Side-chain swaps in a minibinder against (S)-2-haloacid dehalogenase

The target was (S)-2-haloacid dehalogenase from Alphaproteobacteria: MNAVVKAIFFDVFGTVVDWRSGIANAFDQAFAKSGADIRARDLADAWRAEIAARLLETAGDAADEARYVPLDTTHRETLAKVLDDADLAHRLGARERAALERAWESLRPWPDSVPGLRALRREYVIAPCSHGSISMMTWLAKSAGLPWDLILGADLARCHPPASKVYTHCAAAIGLDPGEVMLVSAHNRDLDAARAAGLKTAFFSRPKEFGKGQTTDLAPADAWDVIAFDLLDLARHMEASLI

The starting minibinder, 72 residues long: MVKKIYAEYVVYEVKGKYYYIGFIILEIDENPAQIAGLRSKPYDSEEELEKNKEAFKKILDELLELVKELLK

Modelled complex:
């Protein structure tokens, strides 16, 4: 009975917004006047990989709120490492470095994301529930026109996905049981974690999130509760379930 | 500005049913974005899916040409 689902939580970077194009453009802009010959997409990929590695290192600390590090700090520290490894740190002033650190707040949504979110919002509470901080997600929503009802996620729970506490705390924050909430992600591993926490699951792929060479998350890895081809298609699936 | 529009598809299996999912990709200066998609009906086996590959590719190519025309 799909009348059980009352709220839809979203993974954001990759699922809802195009981070790779946006971050590559931010690198090009930051180095535009330096004369440095950079490979902006390679830098974007390196930064994403460093963020992922850092989040994985701390995954075992999910129960210890005193060890929670907001994604903003992780972004700053991993950017410093990426620039250092590429021998580019000395080519940037403080202003350009700060602009790069905030680049995750000015990403463009995929073409279907805003229309799909608007359609879903008519019948469901919609919110991000991801690694992003409340500050980061608020400014991204303002910049990209993302029509959330509220901002949830790691900051509220004081822990990061894939810890089940992220999902259960955010569901409880809006007065819902986990089974009344659906997680939407383009990443199969997020949906494993959400299902383990008792949430419903929805998948659609973003086959170009990592550019032409993407080999992961091109298809669903399991029988998720909803499988769509994009966010508008997801909205159609969810509307049909309300009859 | 370098602009490419092309189609891709993947196959998946869920609960003993097999599907094609197709995507239309717009790439501007090597920044690709999905701008349209479609999903096949379910097929009961890999053999049935394969028998319908060319029919699915034809429909996907028709969508691609429509999108190209709309973006002129």
């Amino acid at each position: 009975m799909n009348a059980v689902v009352k709220a839809i939580f979203f993974d954001v970077f990759g699922t809802v917004v195009d981070w790779r194009s946006g971050i590559a453009n931010a690198f090009d802009q930051a180095f535009a006047k330096s004369g440095a010959d950079i490979r902006a997409r390679d830098l974007a990929d390196a930064w994403r990989a460093e963020i992922a590695a850092r989040l994985l290192e701390t995954a075992g600390d999910a129960a210890d709120e005193a060890r929670y590090v907001p994604l903003d700090t992780t972004h700053r520290e991993t950017l410093a490492k990426v620039l250092d490894d590429a021998d580019l740190a000395h080519r940037l002033g403080a202003r350009e470095r700060a602009a790069l650190e905030r680049a995750w707040e000015s990403l463009r949504p995929w073409p279907d994301s805003v229309p799909g979110l608007r359609a879903l919002r008519r019948e469901y509470v919609i919110a991000p529930c991801s690694h992003g901080s409340i500050s980061m997600m608020t400014w991204l929503a303002k910049s990209a026109g993302l029509p959330w009802d509220l901002i949830l996620g790691a900051d509220l729970a004081r822990c990061h996905p894939p810890a089940s506490k992220v999902y259960t705390h955010c569901a409880a924050a809006i007065g819902l049981d986990p089974g009344e909430v659906m997680l939407v992600s383009a990443h199969n591993r997020d949906l494993d974690a959400a299902r383990a926490a008792g949430l419903k699951t929805a998948f659609f792929s973003r086959p170009k999130e990592f550019g032409k060479g993407q080999t992961t998350d091109l298809a669903p890895a399991d029988a998720w509760d909803v499988i769509a081809f994009d966010l508008l298609d997801l909205a159609r699936h969810m509307e049909a379930s309300l009859i | 500005m370098v602009k490419k529009i092309y189609a891709e598809y993947v196959v998946y299996e869920v609960k003993g049913k097999y599907y094609y999912i197709g995507f239309i990709i717009l790439e501007i200066d090597e920044n690709p974005a999905q701008i349209a998609g479609l999903r096949s009906k379910p097929y009961d086996s890999e053999e049935e899916l394969e028998k319908n590959k060319e029919a699915f590719k034809k429909i996907l190519d028709e969508l691609l040409e429509l999108v190209k025309e709309l973006l002129k």

All structures here were modeled, so read every effect on binding as a prediction rather than a measurement.

The first mutant was V10K, on the binder's first strand, where valine packed against the target's L218. If tested, it was expected to come out far behind the starting design, which remained the template for further swaps. The model could not place it reliably on the target. A long, charged lysine was probably a poor partner for a greasy leucine.

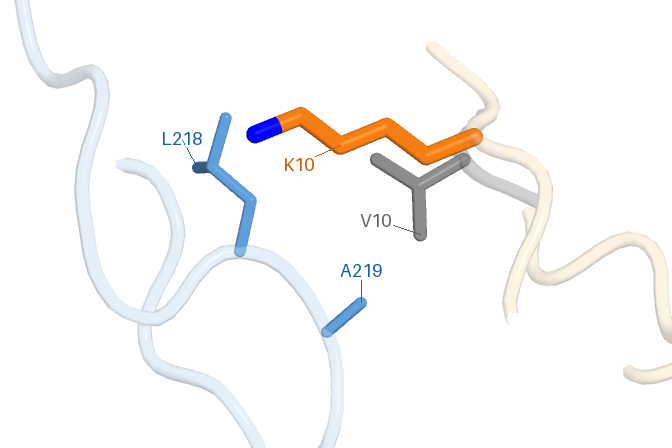
V10K overlaid on the earlier design's pose near L218 and A219, with the old side chain gray, the new one orange and target residues blue. Here and below, any dashes link polar atoms that lie close in one sampled model; the text counts only contacts that most of the models share.

A33H, on the third strand, replaced an alanine resting on the target's W110. The prediction was a large regression from the template. Histidine lay against P111 instead, and the binder's N31 stopped packing on target S21. The ring may have been too bulky for the space beside the tryptophan.

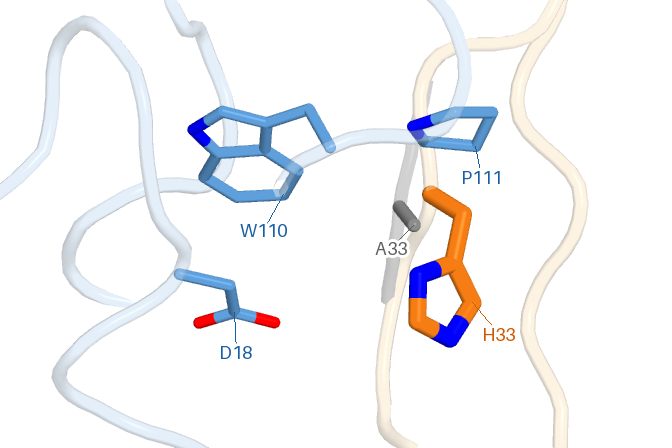
A33H with target residues D18, W110 and P111.

N31R/I35N changed two residues on that strand: N31 hydrogen-bonded to the target's S21 and R41, and I35 touched its P111. Carrying both, the binder was impaired in predicted binding. Arginine formed a salt bridge with target D18 and a hydrogen bond to the backbone of R108, but sat near R108's positive charge and gave up the original hydrogen bonds. N35 found no lasting partner. Either swap could have been responsible.

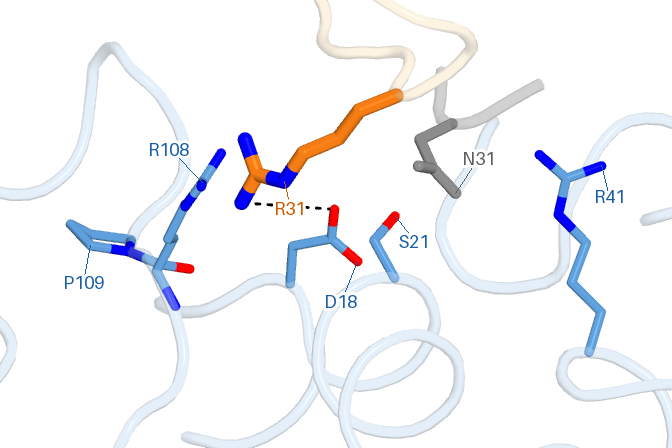
N31R with target residues D18, S21, R41 and R108.

Y12Q removed a first-strand tyrosine that lay on the target's P220 and I227. The mutant was predicted to fall far behind the template. Glutamine reached A219 and P220, but a flexible amide likely covered this nonpolar stretch less well than a broad aromatic ring.

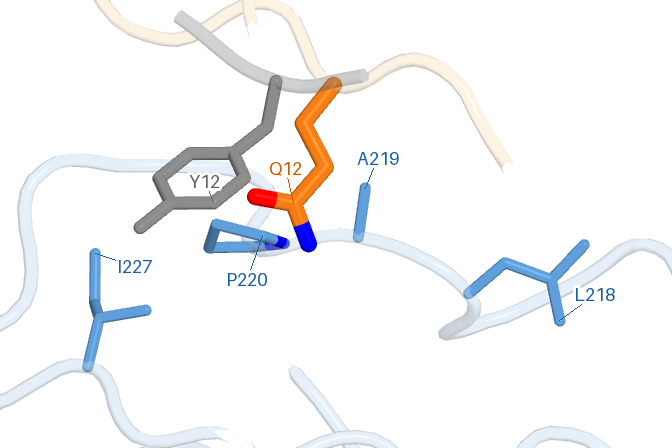
Y12Q with target residues A219, P220 and I227.

G37A added a methyl group on the third strand, where glycine only grazed the target's F229. The model showed an improvement, and this became the template. Alanine packed on the F229 ring, plausibly filling a small gap while stiffening the strand. Elsewhere, the binder's V14 gained target D222 and its Q34 gained P207, while Y12 and V14 let go of I227 and R39 lost its salt bridge to D233.

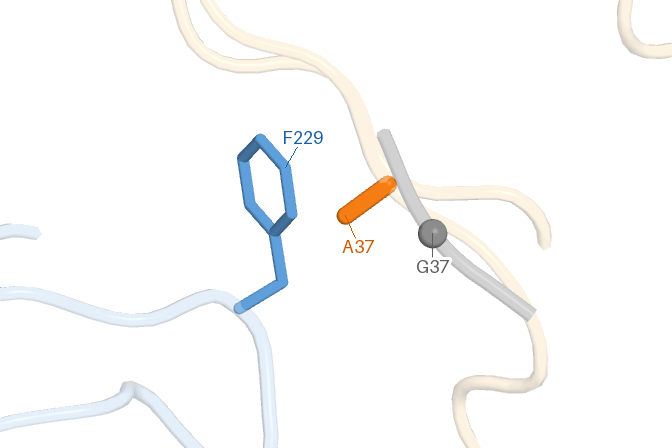
G37A with target residue F229.

V14A shortened the first-strand valine that now touched the target's D222 and A223. With it, predicted binding was severely impaired. No dependable complex emerged, suggesting that one methyl group was too little to hold this loop of the target.

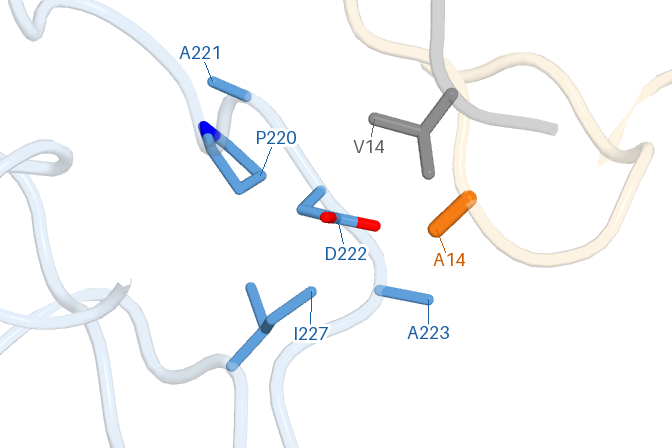
V14A with target residues P220, D222, A223 and I227.

V14L lengthened the same valine, again starting from its contacts with D222 and A223. This mutant was expected to come out about level with the template and was not kept. Leucine held both partners, and the binder's I21 picked up target F229. The site apparently had room for another carbon but gained little from it.

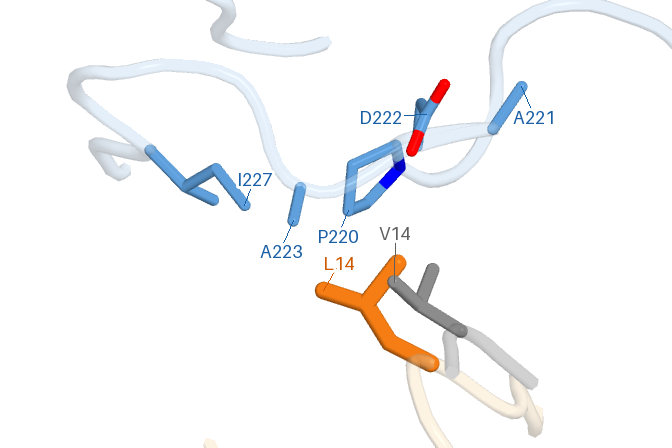
V14L with target residues P220, D222, A223 and I227.

L38F changed a third-strand leucine that only brushed the target's F229. The computed result was a regression. Phenylalanine engaged F229 no better. The binder's Y12 gained contacts with target F203 and S205, while V14 lost D222 and both V14 and K15 lost A223. The larger ring may have shifted the binder off that loop.

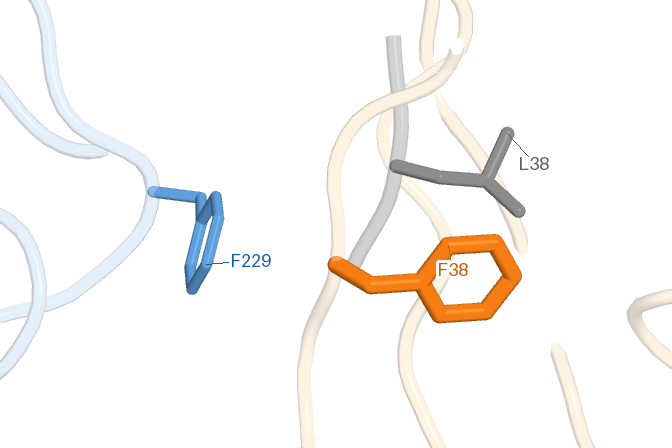
L38F with target residue F229.

E30A/Q34E altered two polar contacts. The binder's loop residue E30 held target R41 through a salt bridge and a backbone hydrogen bond, while Q34 packed on P207 and hydrogen-bonded to the backbone of F229. Carrying the pair, the binder was predicted to be much weaker. Its placement became uncertain. Alanine could not form the salt bridge, and glutamate lacked glutamine's hydrogen-bond donor, so either swap or both may have done the damage.

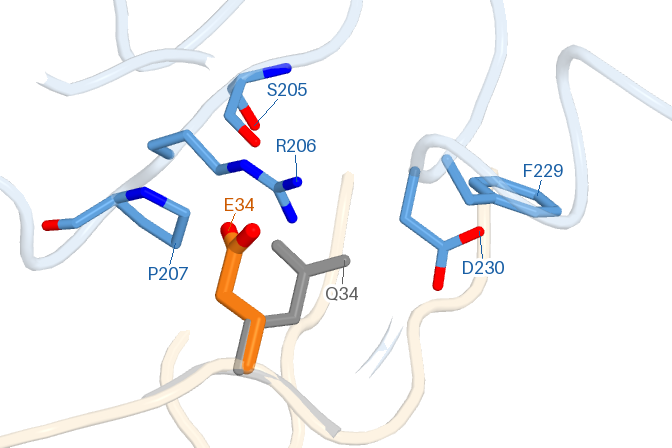
Q34E overlaid on the earlier design's pose near target residues S205, P207, F229 and D230.

V14L/I21Q combined the swap beside the target's D222 and A223 with one on the second strand, where isoleucine made only glancing contact with target L218. The mutant was predicted to come out ahead and became the template. L14 packed on P220 and D222, and Q21 lay against F229. Since V14L alone had been neutral, glutamine likely supplied the gain, at least alongside leucine. The contacts did not fully explain it, as I21 had also reached F229 in the V14L mutant.

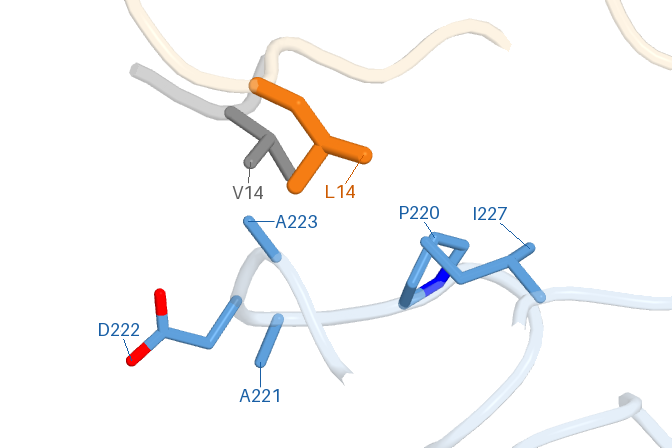
V14L with target residues P220, D222, A223 and I227.

Y6F took the hydroxyl off a first-strand tyrosine that packed on the target's K208. The prediction was essentially no change, and tyrosine stayed. Phenylalanine made the same contact, suggesting that the ring could lie along the lysine's hydrocarbon chain without help from the hydroxyl.

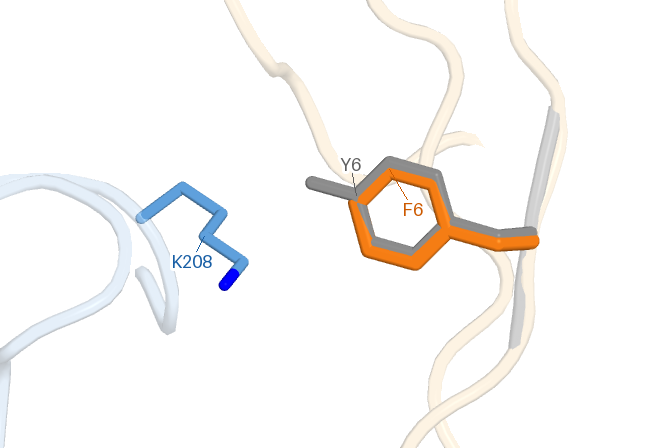
Y6F with target residue K208.

Y6A/L14Q removed that ring from K208 and replaced the leucine touching target P220 and D222. Together, the swaps left the binder greatly impaired in modeled binding. A6 had no consistent contact, Q14 moved to A223 and I227, and the binder's Q34 came off P207. Lost nonpolar packing was a plausible cause, but this mutant could not separate the two sites.

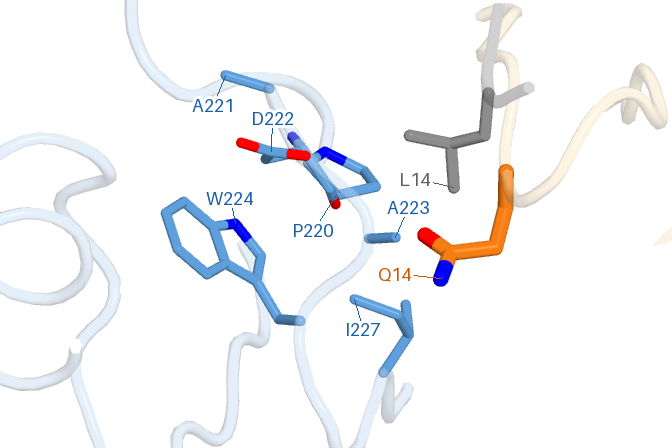
L14Q with target residues P220, D222, A223 and I227.

F23D/N31Y replaced a second-strand phenylalanine on the target's P207 and the asparagine bonded to its S21 and R41. This mutant was expected to trail the template. Aspartate scarcely reached P207, tyrosine touched S21 without either hydrogen bond, and the binder's Q34 lost its bond to the F229 backbone, although E30 gained packing on R41. Both swaps removed plausible anchors, so neither could be singled out.

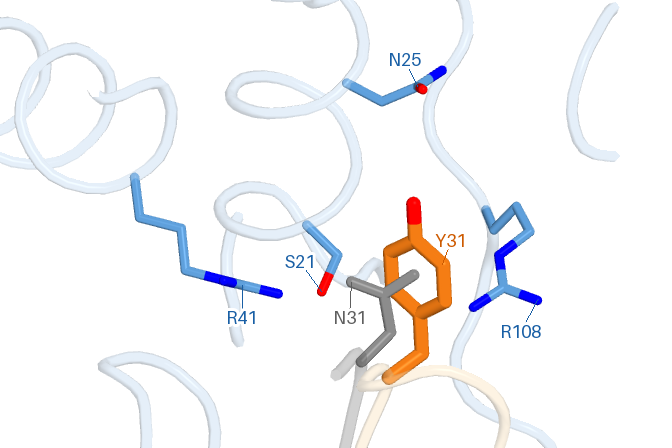
N31Y with target residues S21, N25, R41 and R108.

L14Q then appeared alone, replacing the leucine on target P220 and D222. The computed outcome was a large regression. Glutamine hydrogen-bonded to the D222 backbone and touched A223 and I227, but this apparently did not make up for losing a hydrophobic side chain. The swap was enough to account for the Y6A/L14Q result, leaving the cost of Y6A unknown.

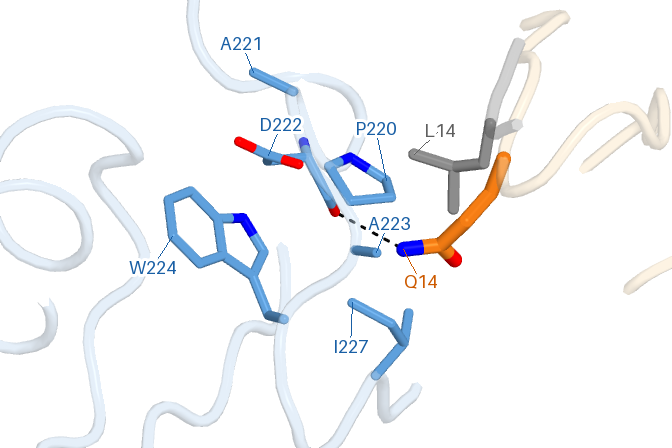
L14Q with target residues P220, D222, A223 and I227.

L14I rearranged the branching of that same leucine on P220 and D222. Carrying it, the binder was about unchanged in predicted binding, and leucine stayed. Isoleucine kept both contacts and added A223. With valine, leucine and isoleucine tolerated but alanine and glutamine disfavored, the position seemed to need nonpolar bulk more than an exact shape.

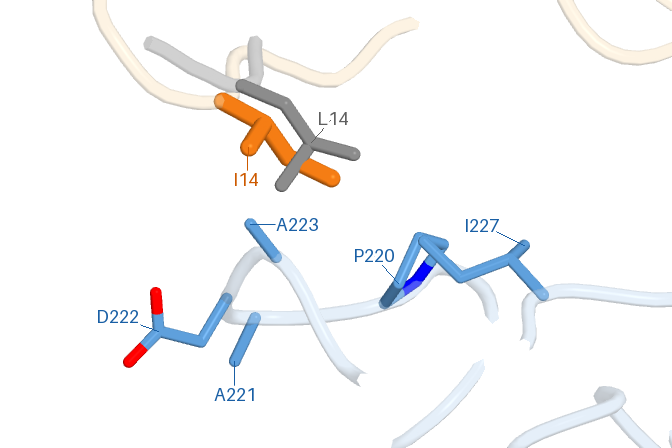
L14I with target residues P220, D222, A223 and I227.

The best design overall carried V14L/I21Q/G37A. It had a confidently modeled interface and was predicted to bind far better than the start: MVKKIYAEYVVYELKGKYYYQGFIILEIDENPAQIAALRSKPYDSEEELEKNKEAFKKILDELLELVKELLK

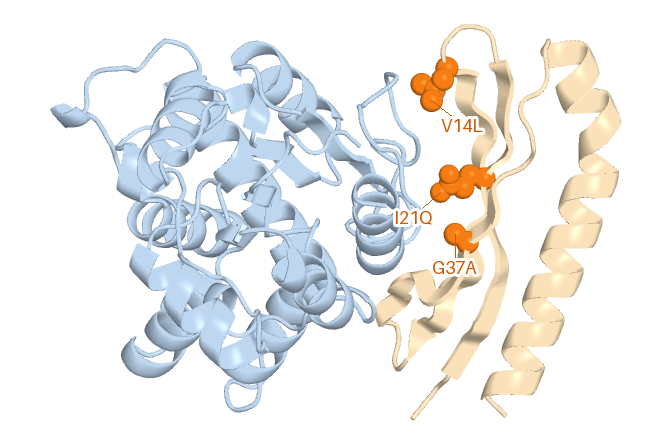
The whole final complex, with the target pale blue, the binder pale orange and side chains that differ from the start as orange spheres.

The predictions favored a first strand with nonpolar surface facing the target's loop from L218 to A223: valine at binder position 10, tyrosine at 12, and valine, leucine or isoleucine at 14. Alanine suited both 33, beside target W110, and 37, against F229, which was also met by glutamine at 21. Either tyrosine or phenylalanine served at 6, on target K208, where the binder's E8 kept an untested salt bridge. Paired swaps gave weaker support for keeping the binder's F23 on P207, I35 on the third strand, and the polar anchors E30, N31 and Q34 at target R41, S21 and the F229 backbone. The predictions argued against lysine at 10, glutamine at 12 or 14, shrinking 14 to alanine, and adding a ring at 33 or 38.